Scientist: The target is the ISPg7 transposase from Bacteroidales, possibly just one domain: MLKRTSKQLSMFSSLEDMLSHQHPLFQLSNKINWERFENAFSPLYCSNNARPAHPIRLMCGLLILKHLRNVSDEMVVSQWSENAYYQYFCGGLEFMPKQPCDASELVHFRNRIGEEGMELILAESIRVNTDYDNEDAINVLLAAAAYNFKKAMRVLLYLIKRINIELVSNIELVSTNFMLKYSF

The starting minibinder is: SMFEQFLENARVNLPLFQKVFETGKYNPALFQDALSSYREFLRVLGPDADEFLRQADELERRFRAAVQ

Predicted starting complex, target first:
């Protein structure tokens, strides 16, 4: 009896049924390959018999929403509890009027997945975004661009520093095209 | 080469910034952060990026004029 009642409430009050399928976050949620994140990040929990405290989709979804809205970790967690589209985006089936996690758990997750993990999340968000007149899609692109250029700057400055070291140690390298030596 | 890849990246992204600006549908803080990062990257990249930098600087002026 209780399970049947719970299942019927889920069918009639599910986020998928109550939300507008035309909403940009609903559409973006269904375009993202969330399995790609699961496959990439689940192995990071294996070595110490660790388990994710929260679903990987929840954590990845919160990170995307945080950057999309340009808000703090505390704010995105708070907004999630009040926004049904955020909950659907993060894999929720029914509305839950409580915070999904503590904001510090986003910090821990970000540290666990590292810079490569953030790059994967942003790259997938860019891959699925083809509409430049949608504000959510545009803000994902802008957040990704800022991240990518800051990373590219660090690589460029490292390469310039390395070339300067080579110039000091080998004078013939001064006469060569410095960019032709830097192939990635 | 890595330099050629950076120049190609600069070339591809300039029109994207211009298209985003024309939509008006962006978070100004995110646009500013992304465009500032792009312009700094172009400055370090050197003279071969000067035309991209000139256009990015013009876009930044238009953005500042549009922000209230």
């Amino acid at each position: 009896m209780l399970k049947r009642t719970s299942k019927q409430l889920s069918m009639f009050s599910s986020l998928e049924d109550m939300l507008s399928h035309q909403h940009p976050l609903f559409q973006l949620s269904n375009k993202i390959n969330w399995e790609r994140f699961e496959n990439a990040f689940s192995p990071l929990y294996c070595s110490n018999n660790a388990r994710p405290a929260h679903p990987i989709r929840l954590m990845c979804g919160l990170l995307i929403l945080k950057h999309l809205r340009n808000v703090s970790d505390e704010m995105v967690v708070s907004q999630w509890s009040e926004n049904a589209y955020y909950q659907y985006f993060c894999g929720g089936l029914e509305f839950m009027p409580k915070q999904p996690c503590d904001a510090s758990e986003l910090v821990h997750f970000r540290n666990r997945i590292g810079e490569e993990g953030m790059e994967l999340i942003l790259a997938e968000s860019i891959r699925v975004n083809t509409d430049y007149d949608n504000e959510d899609a545009i803000n994902v692109l802008l957040a990704a661009a800022a991240y990518n250029f800051k990373k590219a700057m660090r690589v460029l400055l490292y390469l310039i520093k390395r070339i300067n070291i080579e110039l000091v140690s080998n004078i013939e390298l001064v006469s060569t095209n410095f960019m032709l030596k830097y192939s990635f | 080469s890595m330099f050629e890849q950076f120049l190609e990246n600069a070339r591809v992204n300039l029109p994207l910034f211009q298209k985003v600006f024309e939509t008006g549908k962006y978070n100004p803080a995110l646009f500013q952060d992304a465009l500032s990062s792009y312009r700094e990257f172009l400055r370090v990249l050197g003279p071969d990026a000067d035309e991209f930098l000139r256009q990015a600087d013009e876009l930044e002026r238009r953005f500042r004029a549009a922000v209230q």

Where does it sit?

Colleague: Its first two helices cover a largely hydrophobic target helix bearing L142, A146, F149, M153 and L156, with polar contacts at target N139 and K150. All structures and binding changes here are computed, not measured. Mutated positions are the binder's, and the residues they touch are the target's.

Scientist: Suppose we swap N to L at position 27, S to L at 37 and Y to W at 38. N27's backbone hydrogen-bonds to N139, S37 touches K150, and Y38 touches F149. An upgrade?

Colleague: No, a large predicted downgrade, with no reliable pose. Extra bulk at 37 and 38 may crowd the target helix.

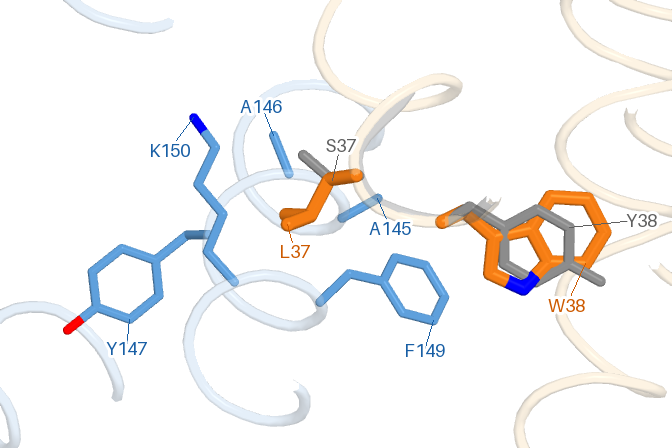
S to L at 37 and Y to W at 38 near target F149 and K150, with old side chains gray, new ones orange and target residues blue. These views use one predicted model apiece and draw its polar contacts as dashes; the text counts only contacts that most of the models share.

Scientist: F17 lies against F149, and A34 against L142 and A146. Would you keep a mutant with F to V at 17 and A to F at 34?

Colleague: Drop it; predicted binding suffers badly, and its placement is uncertain. Perhaps a ring cannot fit where alanine sat.

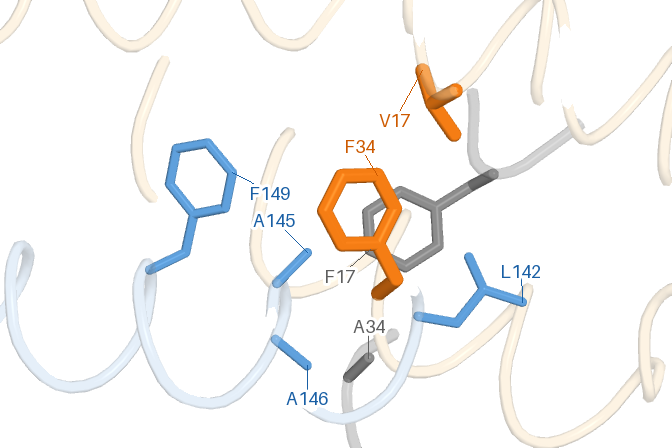
A to F at 34 and F to V at 17, near target L142, A146 and F149.

Scientist: Take F to R at 3, F to A at 6 and N to I at 13. F3 has no steady partner, F6 meets V155 and L156, and N13 meets F149. More or less avid than the baseline, our best so far?

Colleague: Far less, the model predicts. Without a trustworthy pose, the cause is unclear.

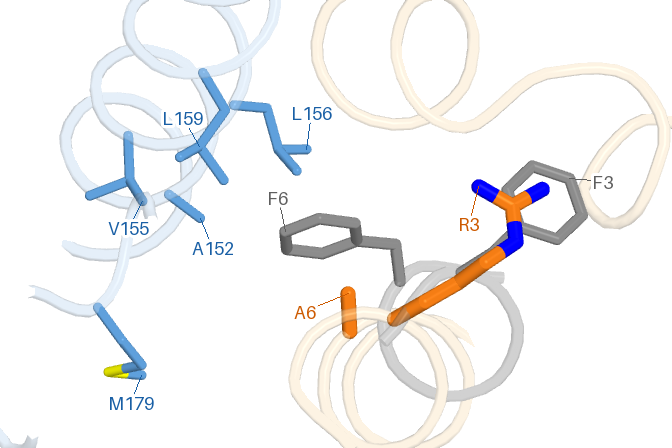
F to A at 6 and F to R at 3, near target V155, L156 and L159.

Scientist: Is F to L at 3 with L to V at 30 an upgrade? L30 reaches N70, N139 and L142.

Colleague: No, a predicted downgrade. L3 stays out of contact, and V30 loses N139, although binder F17 picks up L142. Valine may be too short.

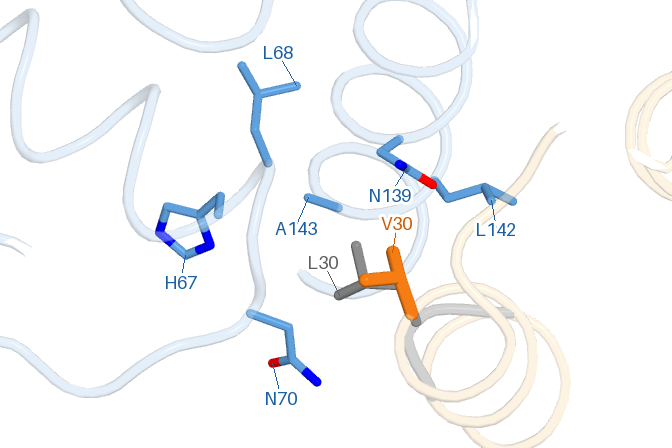
L to V at 30, near target N70, N139 and L142.

Scientist: F41 contacts F149, A152, M153 and L156. Keep or drop N to Q at 27, Y to M at 38 and F to D at 41?

Colleague: Drop it; computed binding falls sharply, with no convincing pose. Burying aspartate in that greasy patch is probably costly.

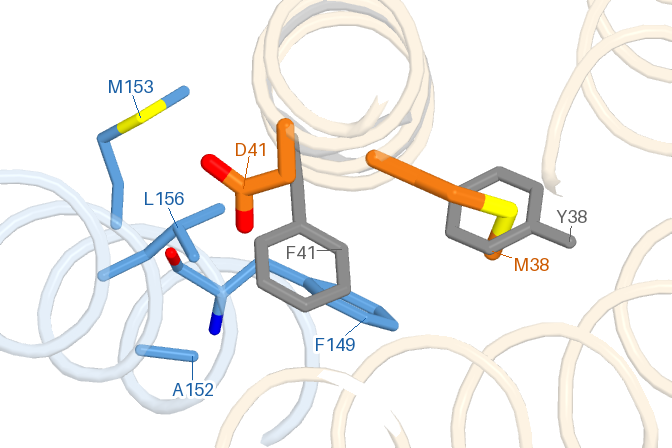
F to D at 41 and Y to M at 38, near target F149, M153 and L156.

Scientist: How avid is the mutant with N to L at 13, L to F at 30 and E to S at 40? E40 only grazes M153.

Colleague: Much less avid in the prediction, and not reliably placed. The ring at 30 might be too bulky.

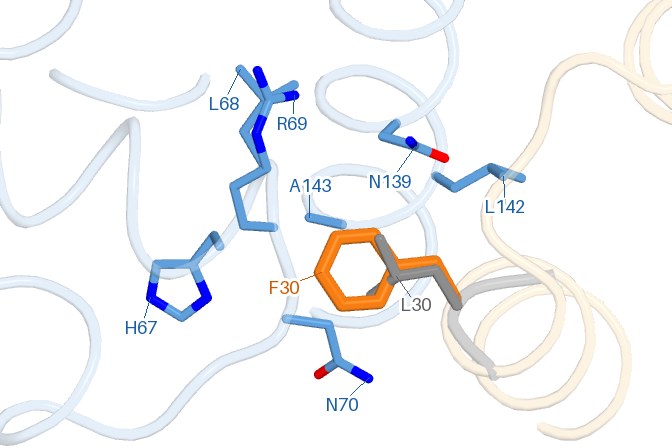
L to F at 30, near target N70, N139 and L142.

Scientist: L16 rests on Y132. Would L to A at 16, N to H at 27 and S to N at 37 be an upgrade?

Colleague: No, a predicted downgrade. The pose is uncertain, but alanine plausibly gives up packing against Y132.

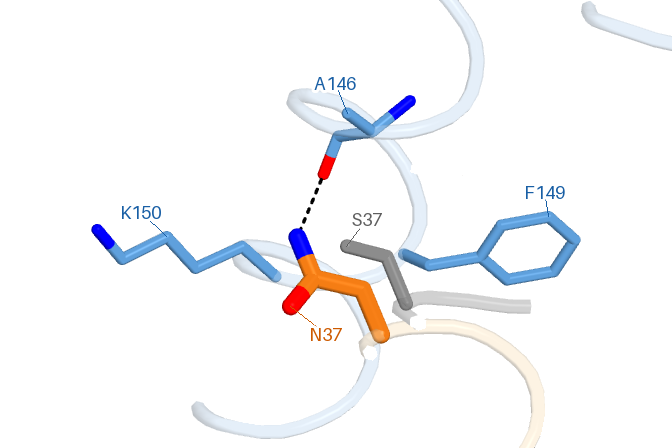
S to N at 37, near target A146, F149 and K150.

Scientist: D33 forms a salt bridge with K150, and V44 touches M153, L156 and L157. Would you keep D to E at 33, Y to F at 38 and V to P at 44?

Colleague: Drop it; modelled binding suffers greatly, and no dependable pose emerges. Proline lacks a backbone NH and may disrupt the binder's second helix.

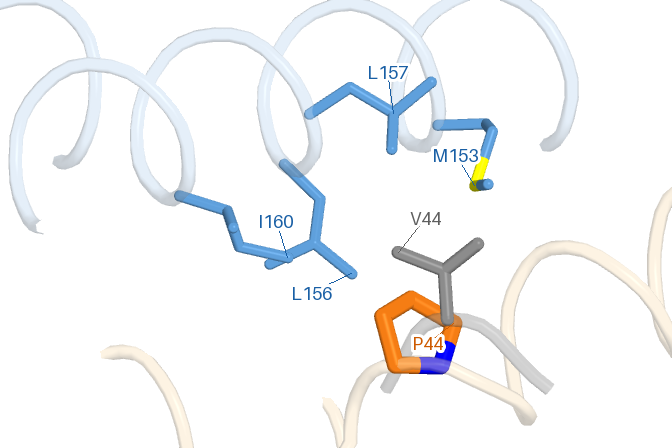
V to P at 44, near target M153, L156 and L157.

Scientist: What about M to F at 2 with D to E at 57? M2 touches L159, while D57 has no regular partner. More or less avid?

Colleague: About equally avid, by prediction, so the baseline stays. F2 still meets L159 and E57 makes no steady contact, suggesting either hydrophobic residue serves at 2.

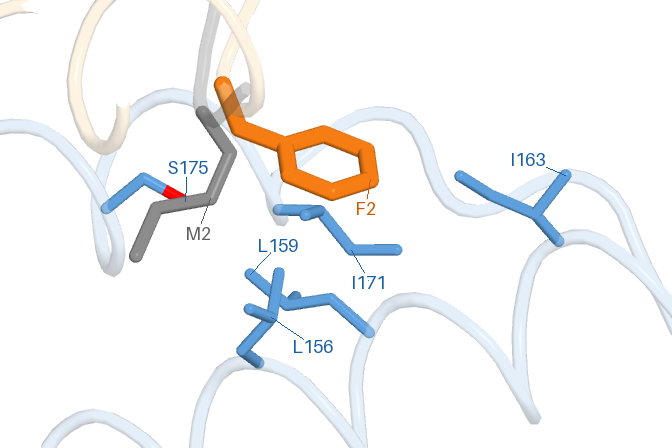
M to F at 2, near target L156 and L159.

Scientist: Suppose L to Q at 30, beside L142, and Y to R at 38, beside F149. An upgrade?

Colleague: No, a steep predicted downgrade with no credible pose. Both put polar groups against hydrophobic partners, a likely penalty.

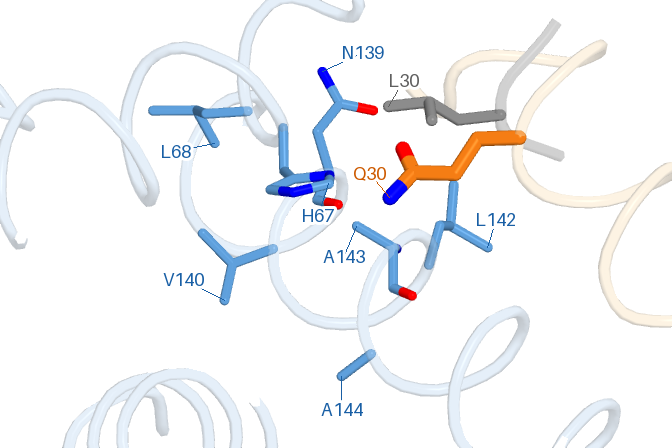
L to Q at 30, near target N139 and L142.

Scientist: Keep or drop F to A at 6, D to I at 33 and A to G at 49? A49 has no lasting target contact.

Colleague: Drop it; predicted binding is far weaker and the pose unresolved. Isoleucine cannot form the K150 salt bridge, and glycine may loosen the binder's third helix.

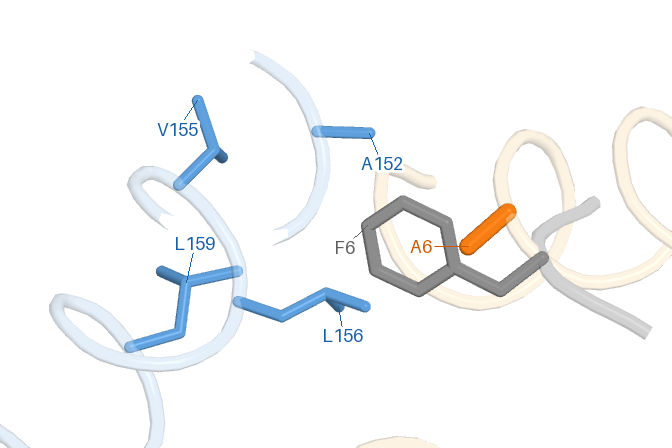
F to A at 6, near target V155 and L156.

Scientist: And D to E at 33, facing K150, with E to I at 40, skimming M153? More or less avid?

Colleague: Less, the model says. E33 retains the bridge and adds A146, I40 still only grazes M153, and binder V44 loses M153. These small shifts don't clearly explain it.

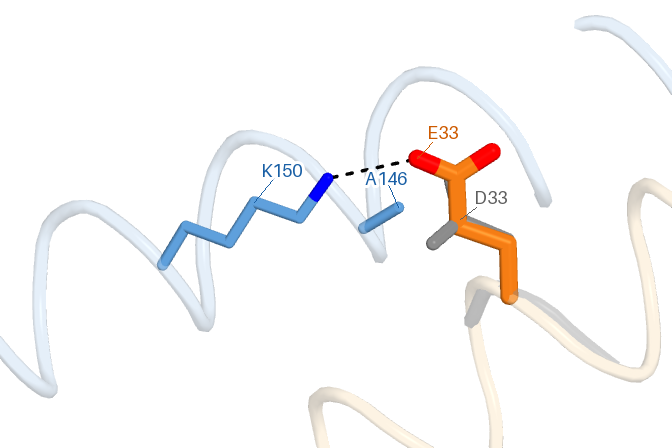
D to E at 33, near target A146 and K150.

Scientist: Suppose S to A at 37, against K150, and F to L at 41, in the patch around M153. An upgrade?

Colleague: Yes, a predicted upgrade, and the new baseline. A37 keeps K150. L41 holds A152 and M153 but releases F149 and L156, while binder F6 gains A152. Alanine favors helices and leucine may fit more easily, though their effects are inseparable here.

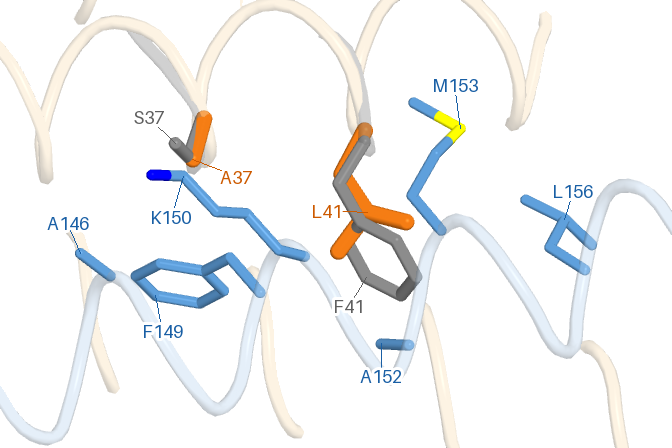
F to L at 41 and S to A at 37, near target K150, A152 and M153.

Scientist: Would you keep V to K at 12, N to D at 27 and Y to M at 38? V12 has no steady contact, N27 bonds to N139, and Y38 meets F149.

Colleague: Keep it as the baseline; predicted binding improves greatly. K12 stays off the target, D27 preserves the backbone bond, and M38 keeps F149. Binder F17 gains A145 and L41 gains F149, while L30 loses N70. Flexible methionine may let the helices settle, but it also appeared alongside D41 in a much poorer mutant, so context matters.

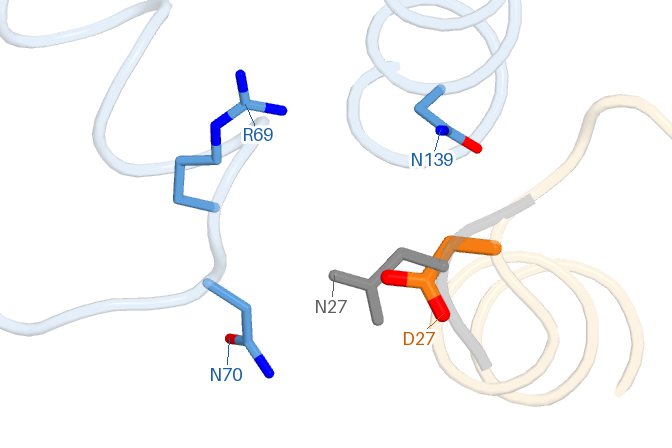
N to D at 27, near target R69, N70 and N139.

Scientist: Consider F to D at 6, N to T at 13 and L to Y at 45. F6 now covers A152, V155 and L156, N13 touches F149, and L45 only brushes L156. More or less avid?

Colleague: More avid, as modelled, so all three join the baseline. D6 merely grazes A152 and T13 keeps F149, while Y45 and binder M2 pack against L156. They may compensate for the lost ring.

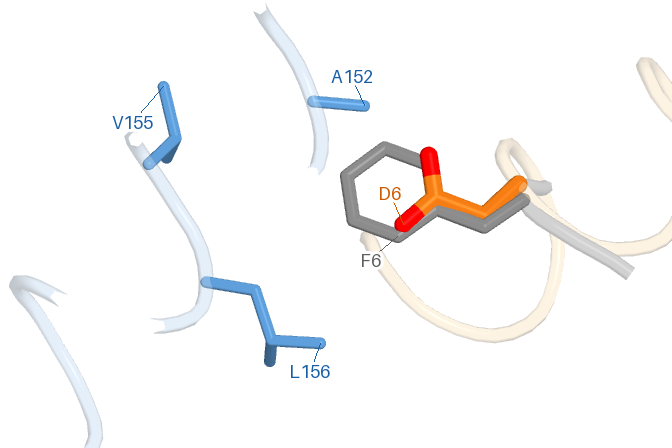
F to D at 6, near target A152, V155 and L156.

Scientist: Is T to S at 13, T to I at 23 and Y to D at 26 an upgrade? T13 meets F149, T23 meets Y132, and Y26 lightly touches I138, N139 and L142.

Colleague: No, a large predicted downgrade, without a settled pose. Losing threonine's methyl or putting charge near I138 and L142 could be responsible.

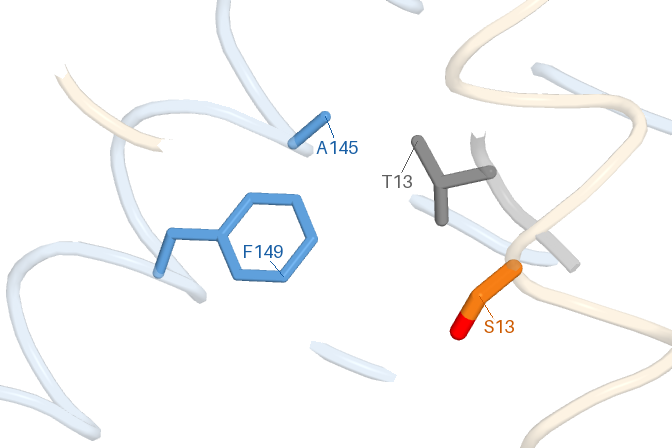
T to S at 13, near target A145 and F149.

Scientist: Which design is best overall?

Colleague: The one carrying D6, K12, T13, D27, A37, M38, L41 and Y45. It has a confidently modelled interface and is predicted to bind far better than the start: SMFEQDLENARKTLPLFQKVFETGKYDPALFQDALSAMRELLRVYGPDADEFLRQADELERRFRAAVQ

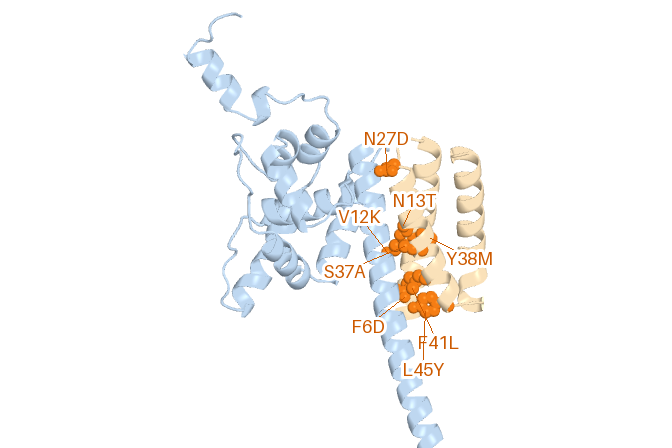
The final complex, with the target pale blue, the binder pale orange and side chains that differ from the start as orange spheres.

Scientist: So what does this target want?

Colleague: The predictions favor hydrophobic coverage without excess bulk. Binder F17, V20, L30, F31 and A34 surround target L142. T13, M38 and L41 meet F149, and M2, V44 and Y45 cover L156, with no ring required at 6. Small residues at 34 and 37, aspartate at 33 for K150, and the backbone bond from 27 to N139 complete the interface.

Since mutations came in groups, individual preferences are inferences. Still, the predictions argue against replacing L30, enlarging 34 or 37, putting charge at 38 or 41, and placing proline in the second helix.